Biochemist: The target is a WG repeat-containing protein from Campylobacter coli, or possibly one domain of it. The site spans several strands and their connecting loops, and the binder is an antibody Fv.

Target sequence: MARVELDGKIGFIDKSGEFAIKPEFDYVWDFREGLARVELDGKIGFIDKSGKIIAKPEFDDISYFSEGLAKVWLNGKIGFIDKSGKIIAKPEFDKV

Starting design: VH: QITLKESGPTLVKPTQTLTLTCSFSGFPLNNDLVSVGWIRQPPGKALEWLALIDYQDITRHTTSLKTRLTISKDTSKNQVVLTMTNMDPVDTATYYCARTVTTEDHTDLRLDIWGQGTTVTVSS VL: ELVLTQPPSVSAAPGQKVTISCSGSSSSFGSRFVSWYQQLPGTAPKLLIYDNDERPSGIPDRFSGSKSGTSATLGITGLQTGDEADYYCGTTDNAATLVVFGGGTELTVL

In silico complex, binder last:
């Protein structure tokens, strides 16, 4: 896949020049373990390599995954999410 | 030792285009986690971020100057270049380049290496 | 758009402690990580603190950082005349590529 920018949004095209991921994000991090963090309107979510939204951009930040979990931040509170987008712990902790 | 150095003209006329180069020493610019930004400081004023090119070659610009700014990198020369069009006397400032290294745990800002700065005066 | 607010100036005598505040204009700032920069007269800024409270190698432990809610604080103990400088807080507004600085705080050591 090749990264492209259209009207200030980031997406990806495949080898045929078709959108594998439509340009709808303000920022897209590198894919790690088949998942990438994405930003839209100041919020972070994550997608898979097919462009499927696994977690909607609703968090202030999301860490990379460690042992199958990633930290999520919302309004200074920390929670946890798994690789399927399931919230394992709501953002309610001050520190972890 | 890692160093950054700004170079370019110190005097430009209004409406001219400013081109500044940030040259790196002590590490390759094509490091997977290195991003480079440009920050300016008008005399006696606060720091103002201008633009950044990240390790993925994604560029960002301060909103108020987006149409005037271009940032690019030339990895073969270990250089990052800032271009700013339509210069005006209010753009008189010291211009810094600085690097940050992306961490994998969370989103942060860590401008750990700065150039010494180059002062650009815009006068007719 | 995130705005970082700092007091314009602070002062204290040699040997004393001072704190410099940095307040964010949005609740999402509570989730952000703050860095602090020292700018000595006539020099480039230098990183003092990153990740709210971490010191780079070579920064003495009399410089400290903390963050609670939407407010971050730089603490300096054992003030020396060489600490007279401008101090800036910084963070990201959205992705790591959108940099925001506070307005700066001038520290005077009397």
């Amino acid at each position: 896949m090749a990264r492209v920018e259209l009207d200030g949004k980031i997406g990806f095209i495949d080898k045929s020049g078709e959108f594998a991921i439509k340009p709808e994000f303000d920022y897209v991090w590198d894919f790690r373990e088949g998942l990438a963090r994405v930003e839209l309107d100041g919020k972070i979510g994550f997608i898979d390599k097919s462009g499927k939204i696994i977690a909607k951009p609703e968090f202030d930040d999301i860490s990379y995954f460690s042992e199958g979990l990633a930290k999520v931040w919302l309004n200074g509170k920390i929670g946890f999410i798994d690789k399927s987008g399931k919230i394992i712990a709501k953002p309610e902790f001050d520190k972890v | 030792q890692i160093t950054l150095k700004e170079s370019g003209p110190t005097l430009v006329k209004p409406t001219q285009t400013l081109t500044l180069t940030c040259s790196f020493s002590g590490f390759p610019l094509n490091n997977d986690l290195v991003s480079v930004g440009w920050i300016r400081q008008p005399p006696g004023k606060a720091l103002e971020w201008l633009a950044l090119i990240d390790y993925q070659d994604i560029t960002r610009h301060t909103t108020s100057l987006k149409t005037r700014l271009t940032i690019s990198k030339d990895t073969s020369k270990n250089q990052v270049v800032l271009t700013m069009t339509n210069m005006d006397p209010v753009d008189t400032a010291t211009y810094y380049c600085a690097r940050t290294v992306t961490t994998e745990d969370h989103t942060d800002l860590r401008l750990d290496i700065w150039g010494q700065g180059t002062t650009v005066t815009v006068s007719s | 758009e995130l705005v970082l607010t700092q007091p314009p100036s602070v002062s204290a005598a040699p040997g004393q402690k001072v704190t410099i505040s940095c307040s964010g204009s949005s609740s999402s700032f509570g989730s952000r990580f703050v860095s602090w920069y020292q700018q000595l007269p006539g020099t480039a800024p230098k990183l003092l603190i990153y990740d709210n409270d971490e010191r780079p190698s070579g920064i003495p432990d009399r410089f400290s950082g903390s963050k609670s809610g939407t407010s971050a604080t730089l603490g300096i103990t054992g003030l020396q005349t060489g600490d007279e400088a401008d101090y800036y807080c910084g963070t990201t507004d959205n992705a790591a590529t959108l940099v925001v600085f506070g307005g700066g705080t001038e520290l005077t050591v009397l």

Structural biologist: Every structure here is a computed model of the complex, and every binding outcome is a prediction drawn from it. H: and L: mark the binder's heavy and light chains, and residues without a prefix belong to the target. Numbering runs sequentially along each chain and follows no antibody scheme.

Biochemist: In CDR-H3, H:Asp105 forms a salt bridge with Lys71, while L:Ala96 in CDR-L3 only grazes Trp29. Any binding benefit from H:D105T+L:A96E?

Structural biologist: None. It's predicted to be a major liability, and the variant has no reliable pose. Threonine lacks the charge to pair with Lys71, which may matter, but the added light-chain glutamate could also contribute. The starting sequence remains the working design.

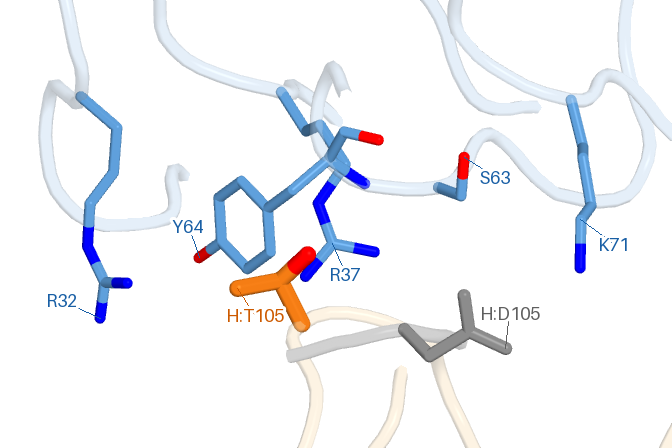
H:D105T laid onto the earlier pose near Ser63, Tyr64 and Lys71, with the old side chain gray, the new one orange and target residues blue. Each close-up shows one of several predicted models, with close polar atoms joined by dashes; the discussion ignores those that don't recur across predictions.

Biochemist: H:Leu33 in CDR-H1 has no consistent target contact, whereas H:Glu104 in CDR-H3 pairs with Arg32 and rests against Tyr64. Does H:L33W+H:E104W improve recognition of the target?

Structural biologist: No, predicted recognition worsens sharply, and the binder cannot be placed with confidence. Losing the acid beside Arg32 is a plausible cause, although either bulky tryptophan might also distort its loop.

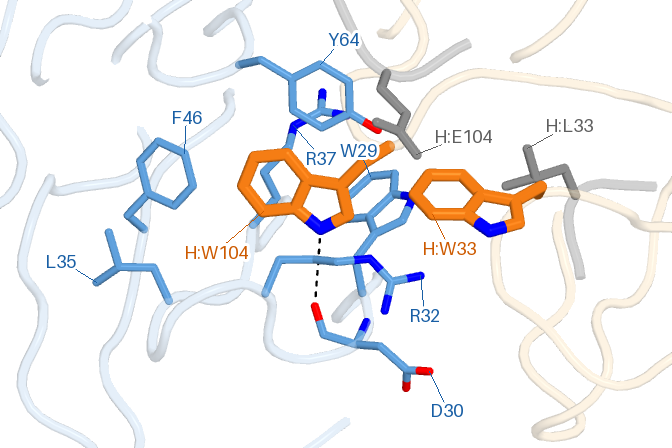
H:L33W+H:E104W, shown with Trp29, Asp30, Arg32 and Tyr64.

Biochemist: H:Asp57 in CDR-H2 makes no lasting contact, and H:His106 in CDR-H3 brushes Asp61 and Trp73. What would you expect H:D57R+H:H106Y to do to binding strength, if anything?

Structural biologist: Probably weaken it greatly. No dependable pose emerges. Neither original residue does much directly at the interface, so the contacts don't explain this loss.

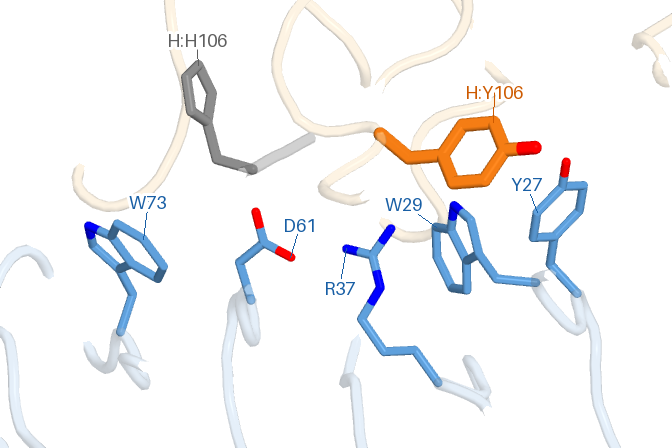
H:H106Y laid onto the earlier pose near Arg37, Asp61 and Trp73.

Biochemist: H:Asp54 in CDR-H2 lies against Tyr27 and hydrogen-bonds to it, while H:Glu104 has its Arg32 and Tyr64 contacts. Say whether H:D54E+H:E104P hurts or helps binding.

Structural biologist: It hurts badly in the prediction, leaving no trustworthy pose. Proline removes a charge and a backbone NH and restricts the loop's shape, so it is a reasonable suspect, but this pair cannot separate the two replacements.

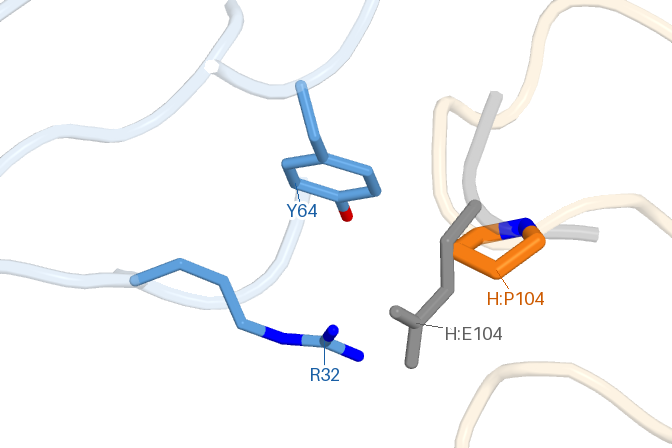
H:E104P laid onto the earlier pose beside Arg32 and Tyr64.

Biochemist: L:Ser28 in CDR-L1 sits just within reach of Asp60 and Asn75. How does L:S28R look for binding?

Structural biologist: Unremarkable, with predicted binding about the same. The arginine only skims Asp60 and forms no salt bridge, which suggests that an opposite charge at this edge adds little without the geometry to pair. The replacement is not kept.

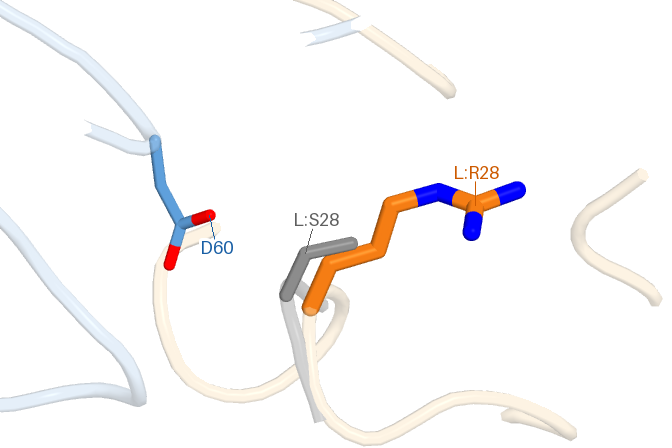
L:S28R beside the target's Asp60.

Biochemist: H:Asp105 pairs with Lys71, and L:Arg32 in CDR-L1 hydrogen-bonds to the backbone of Asp60. Any binding benefit from H:D105E+L:R32K?

Structural biologist: Yes, a large predicted benefit, and both replacements enter the working design. H:Glu105 keeps the Lys71 salt bridge, while L:Lys32 has no persistent contact. Over in CDR-H2, H:Tyr55 gains a hydrogen bond to Asp30, H:Gln56 meets Arg3, and H:Ile58 meets Ile10. The longer acid may hold Lys71 while letting the heavy chain settle better, but neither replacement can take the credit alone.

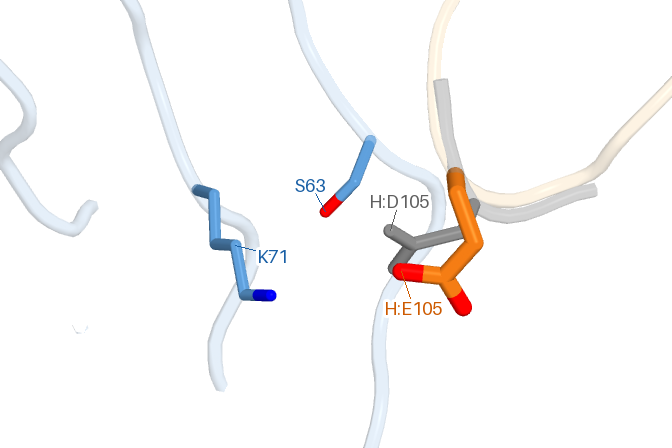
H:D105E with Ser63 and Lys71.

Biochemist: H:Thr102 in CDR-H3 lightly contacts Trp29 and Arg37. L:Ser31 in CDR-L1 nestles against Asp60 and Trp73, hydrogen-bonding to Asp60 and the backbones of Asn75 and Gly76. Does H:T102I+L:S31N confer better recognition?

Structural biologist: No, modelled recognition is far worse. H:Ile102 just brushes Asp30 and Arg32. L:Asn31 keeps the bonds to Asp60 and Gly76 and leans on Asn75, but loses the Trp73 contact and the Asn75 backbone bond. Serine's small hydroxyl probably fits this turn better, though the isoleucine may share the blame.

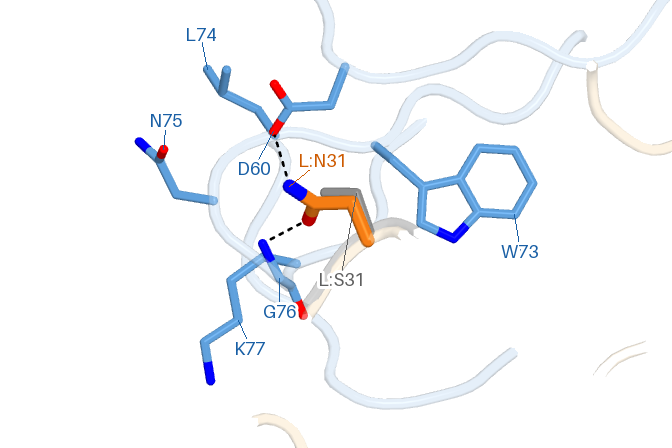
L:S31N among Asp60, Trp73, Asn75 and Gly76.

Biochemist: H:Thr107 in CDR-H3 sits against Trp29, Arg37 and Asp61, and hydrogen-bonds to Asp61 through both backbone and side chain. L:Ser28 grazes Asp60. What would you expect from H:T107Y+L:S28A?

Structural biologist: Probably much weaker binding, with no convincing pose to inspect. Tyrosine carries its hydroxyl much farther from the backbone, so it is unlikely to reproduce threonine's close grip on Asp61. Since light-chain position 28 tolerates arginine, I suspect the tyrosine more than the alanine.

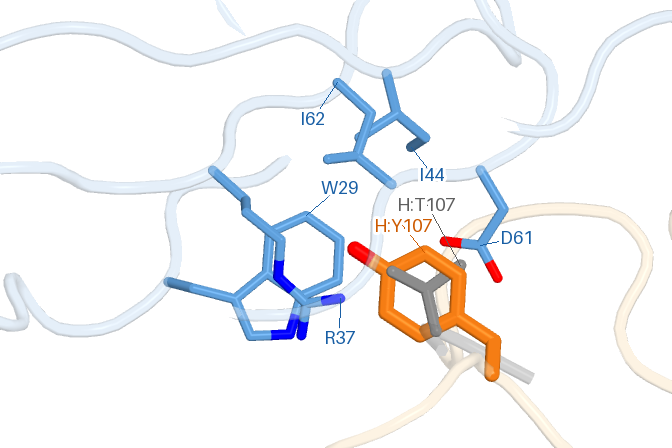
H:T107Y with Trp29, Arg37 and Asp61.

Biochemist: Take H:Thr107 again, with those same contacts, and L:Gly30 in CDR-L1, which just reaches Gly76. Does H:T107P+L:G30F hurt or help?

Structural biologist: It hurts predicted binding severely, and the pose is uncertain. Proline has neither a hydroxyl nor a backbone NH to offer Asp61. Both variants at position 107 are consistent with a need for a compact hydrogen-bond donor, although each carries a second replacement.

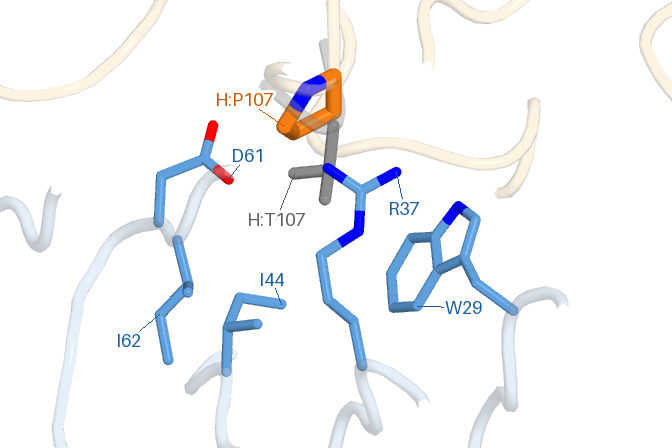
H:T107P laid onto the earlier pose near Trp29, Arg37 and Asp61.

Biochemist: Within CDR-H3, the backbone of H:Thr103 hydrogen-bonds to Arg37, and H:His106 has glancing contacts with Arg37, Asp61 and Ile62. How does H:T103Q+H:H106R look?

Structural biologist: Poor; computed binding deteriorates greatly. H:Arg106 gains a salt bridge to Asp61 and lies against Trp73, and H:Gln56 picks up Asp30. However, H:Gln103 loses the Arg37 bond, H:Glu104 loses its backbone bond to Tyr64, and H:Thr107 loses its packing with Trp29 and Arg37. The new contacts seem to come at the expense of the loop's overall fit.

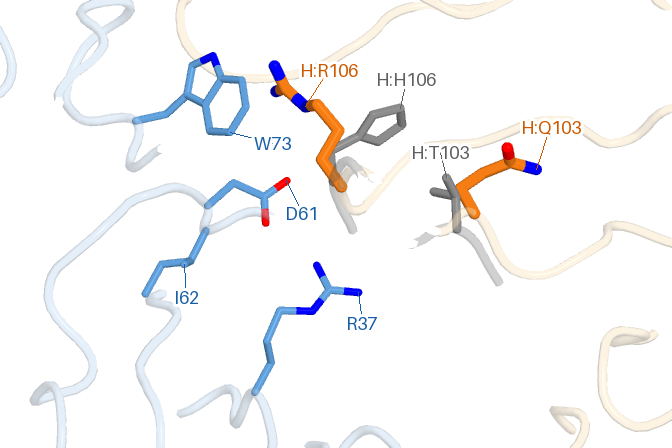
H:T103Q+H:H106R with Arg37, Asp61, Ile62 and Trp73.

Biochemist: In CDR-H2, H:Gln56 rests on Arg3, bonds to it through its own backbone, and hydrogen-bonds to the backbone of Val28. H:Arg60 bonds to the backbone of Asp26. Any benefit from H:Q56R+H:R60M?

Structural biologist: None. It's a large predicted liability. H:Arg56 adds a salt bridge to Asp30 and a hydrogen bond to Tyr27, but brings positive charge close to Arg3. H:Met60 has no stable contact. CDR-H3 also loses its Lys71 salt bridge, the H:Thr103 bond to Arg37 and the H:Thr107 contact with Trp29. Repulsion, the missing H:Arg60, or both may shift the binder.

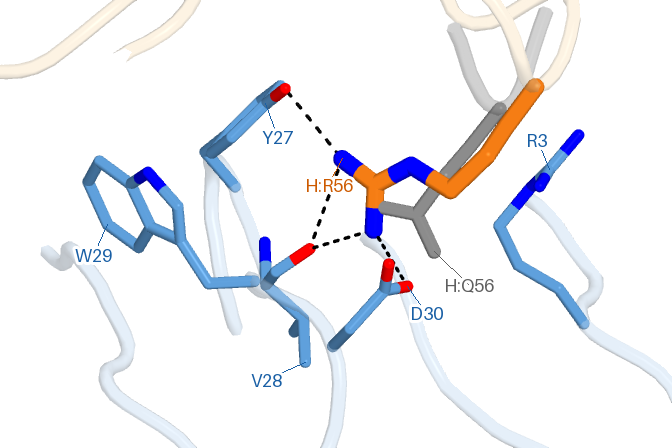
H:Q56R with Arg3, Tyr27, Val28 and Asp30.

Biochemist: H:Asp54 still touches Tyr27 and hydrogen-bonds to it. Does H:D54E on its own improve recognition?

Structural biologist: Yes, predicted recognition improves, and this becomes the working design. H:Glu54 trades Tyr27 for a salt bridge with Arg3, probably thanks to its extra methylene. H:Asp32 in CDR-H1 gains contact with Trp29 and a bond to the backbone of Asp30, despite nearing that residue's negative charge. The H:Arg60 bond to Asp26 and a contact between L:Thr97 and Tyr27 disappear. This points to proline as the problem in H:D54E+H:E104P, though the background differs.

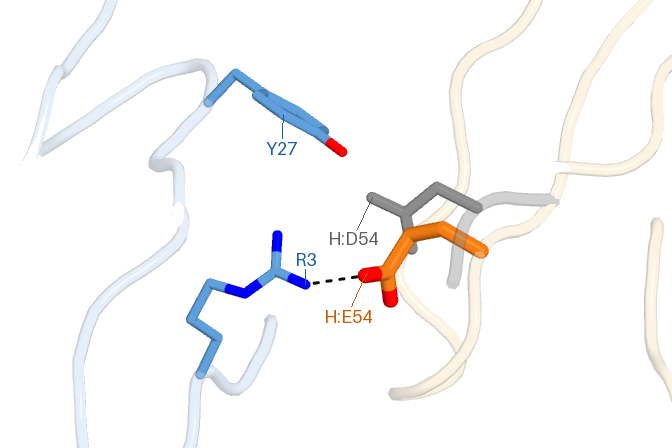
H:D54E with Arg3 and Tyr27.

Biochemist: Besides those Trp29 and Asp30 contacts, H:Asp32 forms a salt bridge with Arg32. H:Glu104 also pairs with Arg32, and holds Tyr64 by packing and a backbone-to-backbone hydrogen bond. What should H:D32E+H:E104G do to binding strength?

Structural biologist: Probably weaken it a great deal. H:Glu32 keeps Asp30 and Arg32 but loses Trp29. H:Gly104 retains only faint contacts, and its neighbor H:Glu105 lets go of Lys71. Glycine removes the acid and may loosen the loop, although both replacements could contribute.

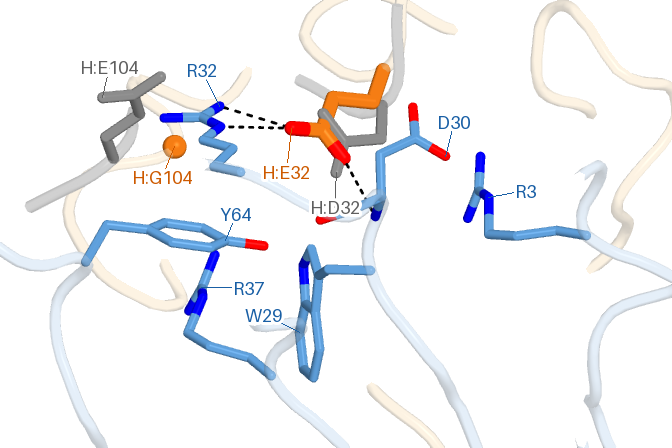
H:D32E+H:E104G with Trp29, Asp30, Arg32 and Tyr64.

Biochemist: H:Glu54 has its salt bridge to Arg3. Say whether H:E54G hurts or helps.

Structural biologist: It hurts, by the prediction. H:Gly54 makes no regular contact and H:Ile58 loses Val4, although H:Asp32 gains a backbone hydrogen bond to Asp30. As a single replacement, this supports the value of an acid long enough to reach Arg3.

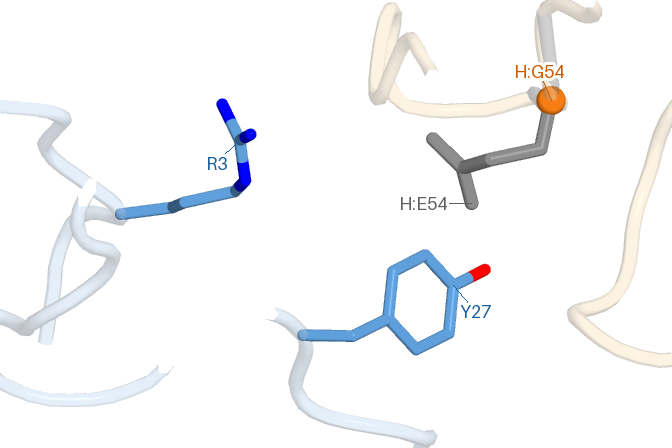
H:E54G with Arg3 and Tyr27.

Biochemist: L:Gly30 has only its marginal contact with Gly76. How does L:G30H look for binding?

Structural biologist: Unremarkable, with modelled binding essentially unchanged. H:Glu54 stays in the working design, but this histidine is not adopted. It settles against Asn75, while nearby L:Ser27 loses its hydrogen bond to that residue, so the gain and loss may cancel.

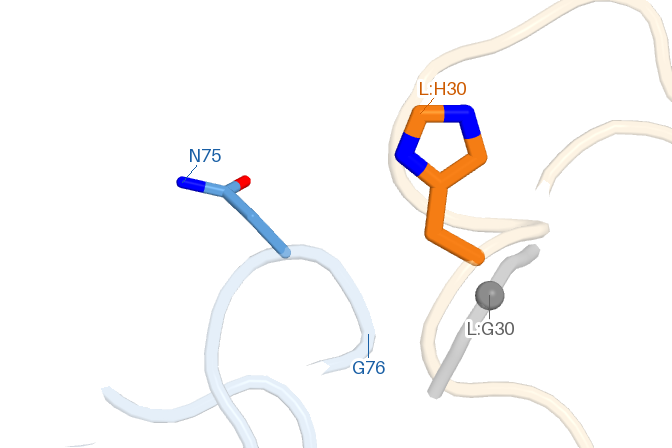
L:G30H beside Asn75 and Gly76.

Biochemist: H:Gln56 now lies against Arg3 and hydrogen-bonds to its side chain and backbone. H:Glu104 holds Arg32 and Tyr64. Any benefit from H:Q56F+H:E104D?

Structural biologist: No benefit and no harm are predicted, so the working design stands. H:Phe56 covers Arg3 without the hydrogen bonds. H:Asp104 preserves the Arg32 salt bridge and the Tyr64 contacts, and its backbone bonds to Arg37. Elsewhere, H:Glu54 gains a bond to Tyr27 and H:Ile58 loses Val4. Either acid appears workable at position 104, unless the two replacements offset each other.

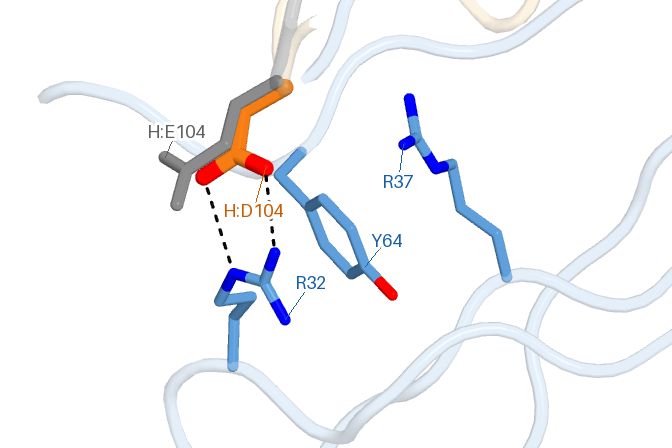
H:E104D with Arg32, Arg37 and Tyr64.

Biochemist: H:Asp32 engages Trp29, Asp30 and Arg32, while H:Ile58 fits against Arg3, Val4, Ile10 and Tyr27. Does H:D32E+H:I58F confer improved recognition?

Structural biologist: No, recognition is predicted to worsen. H:Glu32 keeps those partners and adds packing and a hydrogen bond with Tyr64. H:Phe58 gains Glu5 but loses Tyr27. The flat ring may suit this patch less than branched isoleucine does, but both variants containing H:Glu32 fare worse, so the cause remains open.

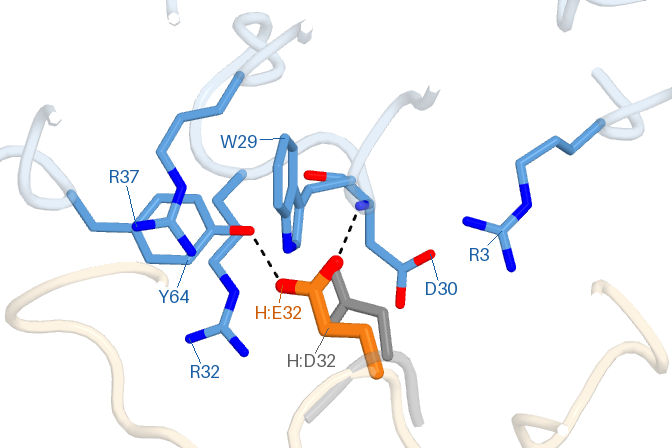
H:D32E with Trp29, Asp30, Arg32 and Tyr64.

Biochemist: Which design comes out best overall?

Structural biologist: The one carrying H:D54E+H:D105E+L:R32K. It is predicted to bind far better than the start, and its interface is modelled with confidence.

Final design: VH: QITLKESGPTLVKPTQTLTLTCSFSGFPLNNDLVSVGWIRQPPGKALEWLALIEYQDITRHTTSLKTRLTISKDTSKNQVVLTMTNMDPVDTATYYCARTVTTEEHTDLRLDIWGQGTTVTVSS VL: ELVLTQPPSVSAAPGQKVTISCSGSSSSFGSKFVSWYQQLPGTAPKLLIYDNDERPSGIPDRFSGSKSGTSATLGITGLQTGDEADYYCGTTDNAATLVVFGGGTELTVL

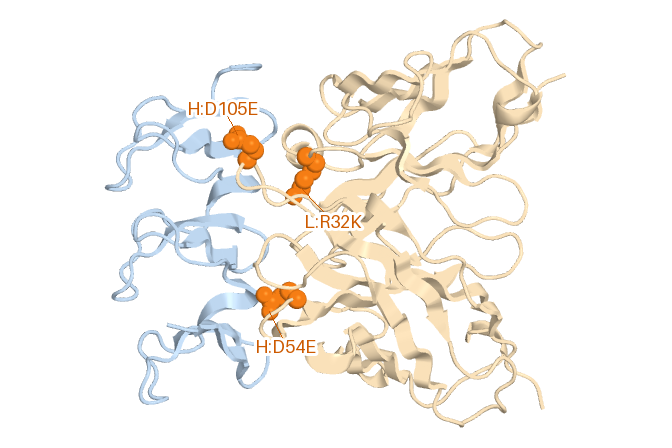
The whole final complex, with the target pale blue, the binder pale orange and the side chains that differ from the start as orange spheres.

Biochemist: So what does this target want from a binder?

Structural biologist: The predictions favor acids placed to reach its basic residues: H:Glu54 for Arg3, H:Asp32 and an acid at heavy-chain position 104 for Arg32, and H:Glu105 for Lys71. The case for side-chain length is clearest at position 54, where glutamate beats both aspartate and glycine in single replacements.

They also favor small hydroxyl residues at the target's acids, H:Thr107 at Asp61 and L:Ser31 at Asp60, though that evidence comes from paired replacements. H:Ile58 supplies nonpolar packing around Val4, Ile10 and Tyr27, as L:Phe33 does at Trp73. Around these, H:Tyr55 bonds to Asp30, H:Gln56 to Arg3 and L:Ser27 to Asn75, while H:Arg60 pairs with Glu39.

The predictions disfavor variants that strip the acids from CDR-H3, put proline or a large aromatic at its positions 104 or 107, or bring positive charge beside Arg3. Larger residues alone at light-chain positions 28 and 30 bring no expected gain. A new salt bridge looks worthwhile only when CDR-H3 keeps its existing hold on the target.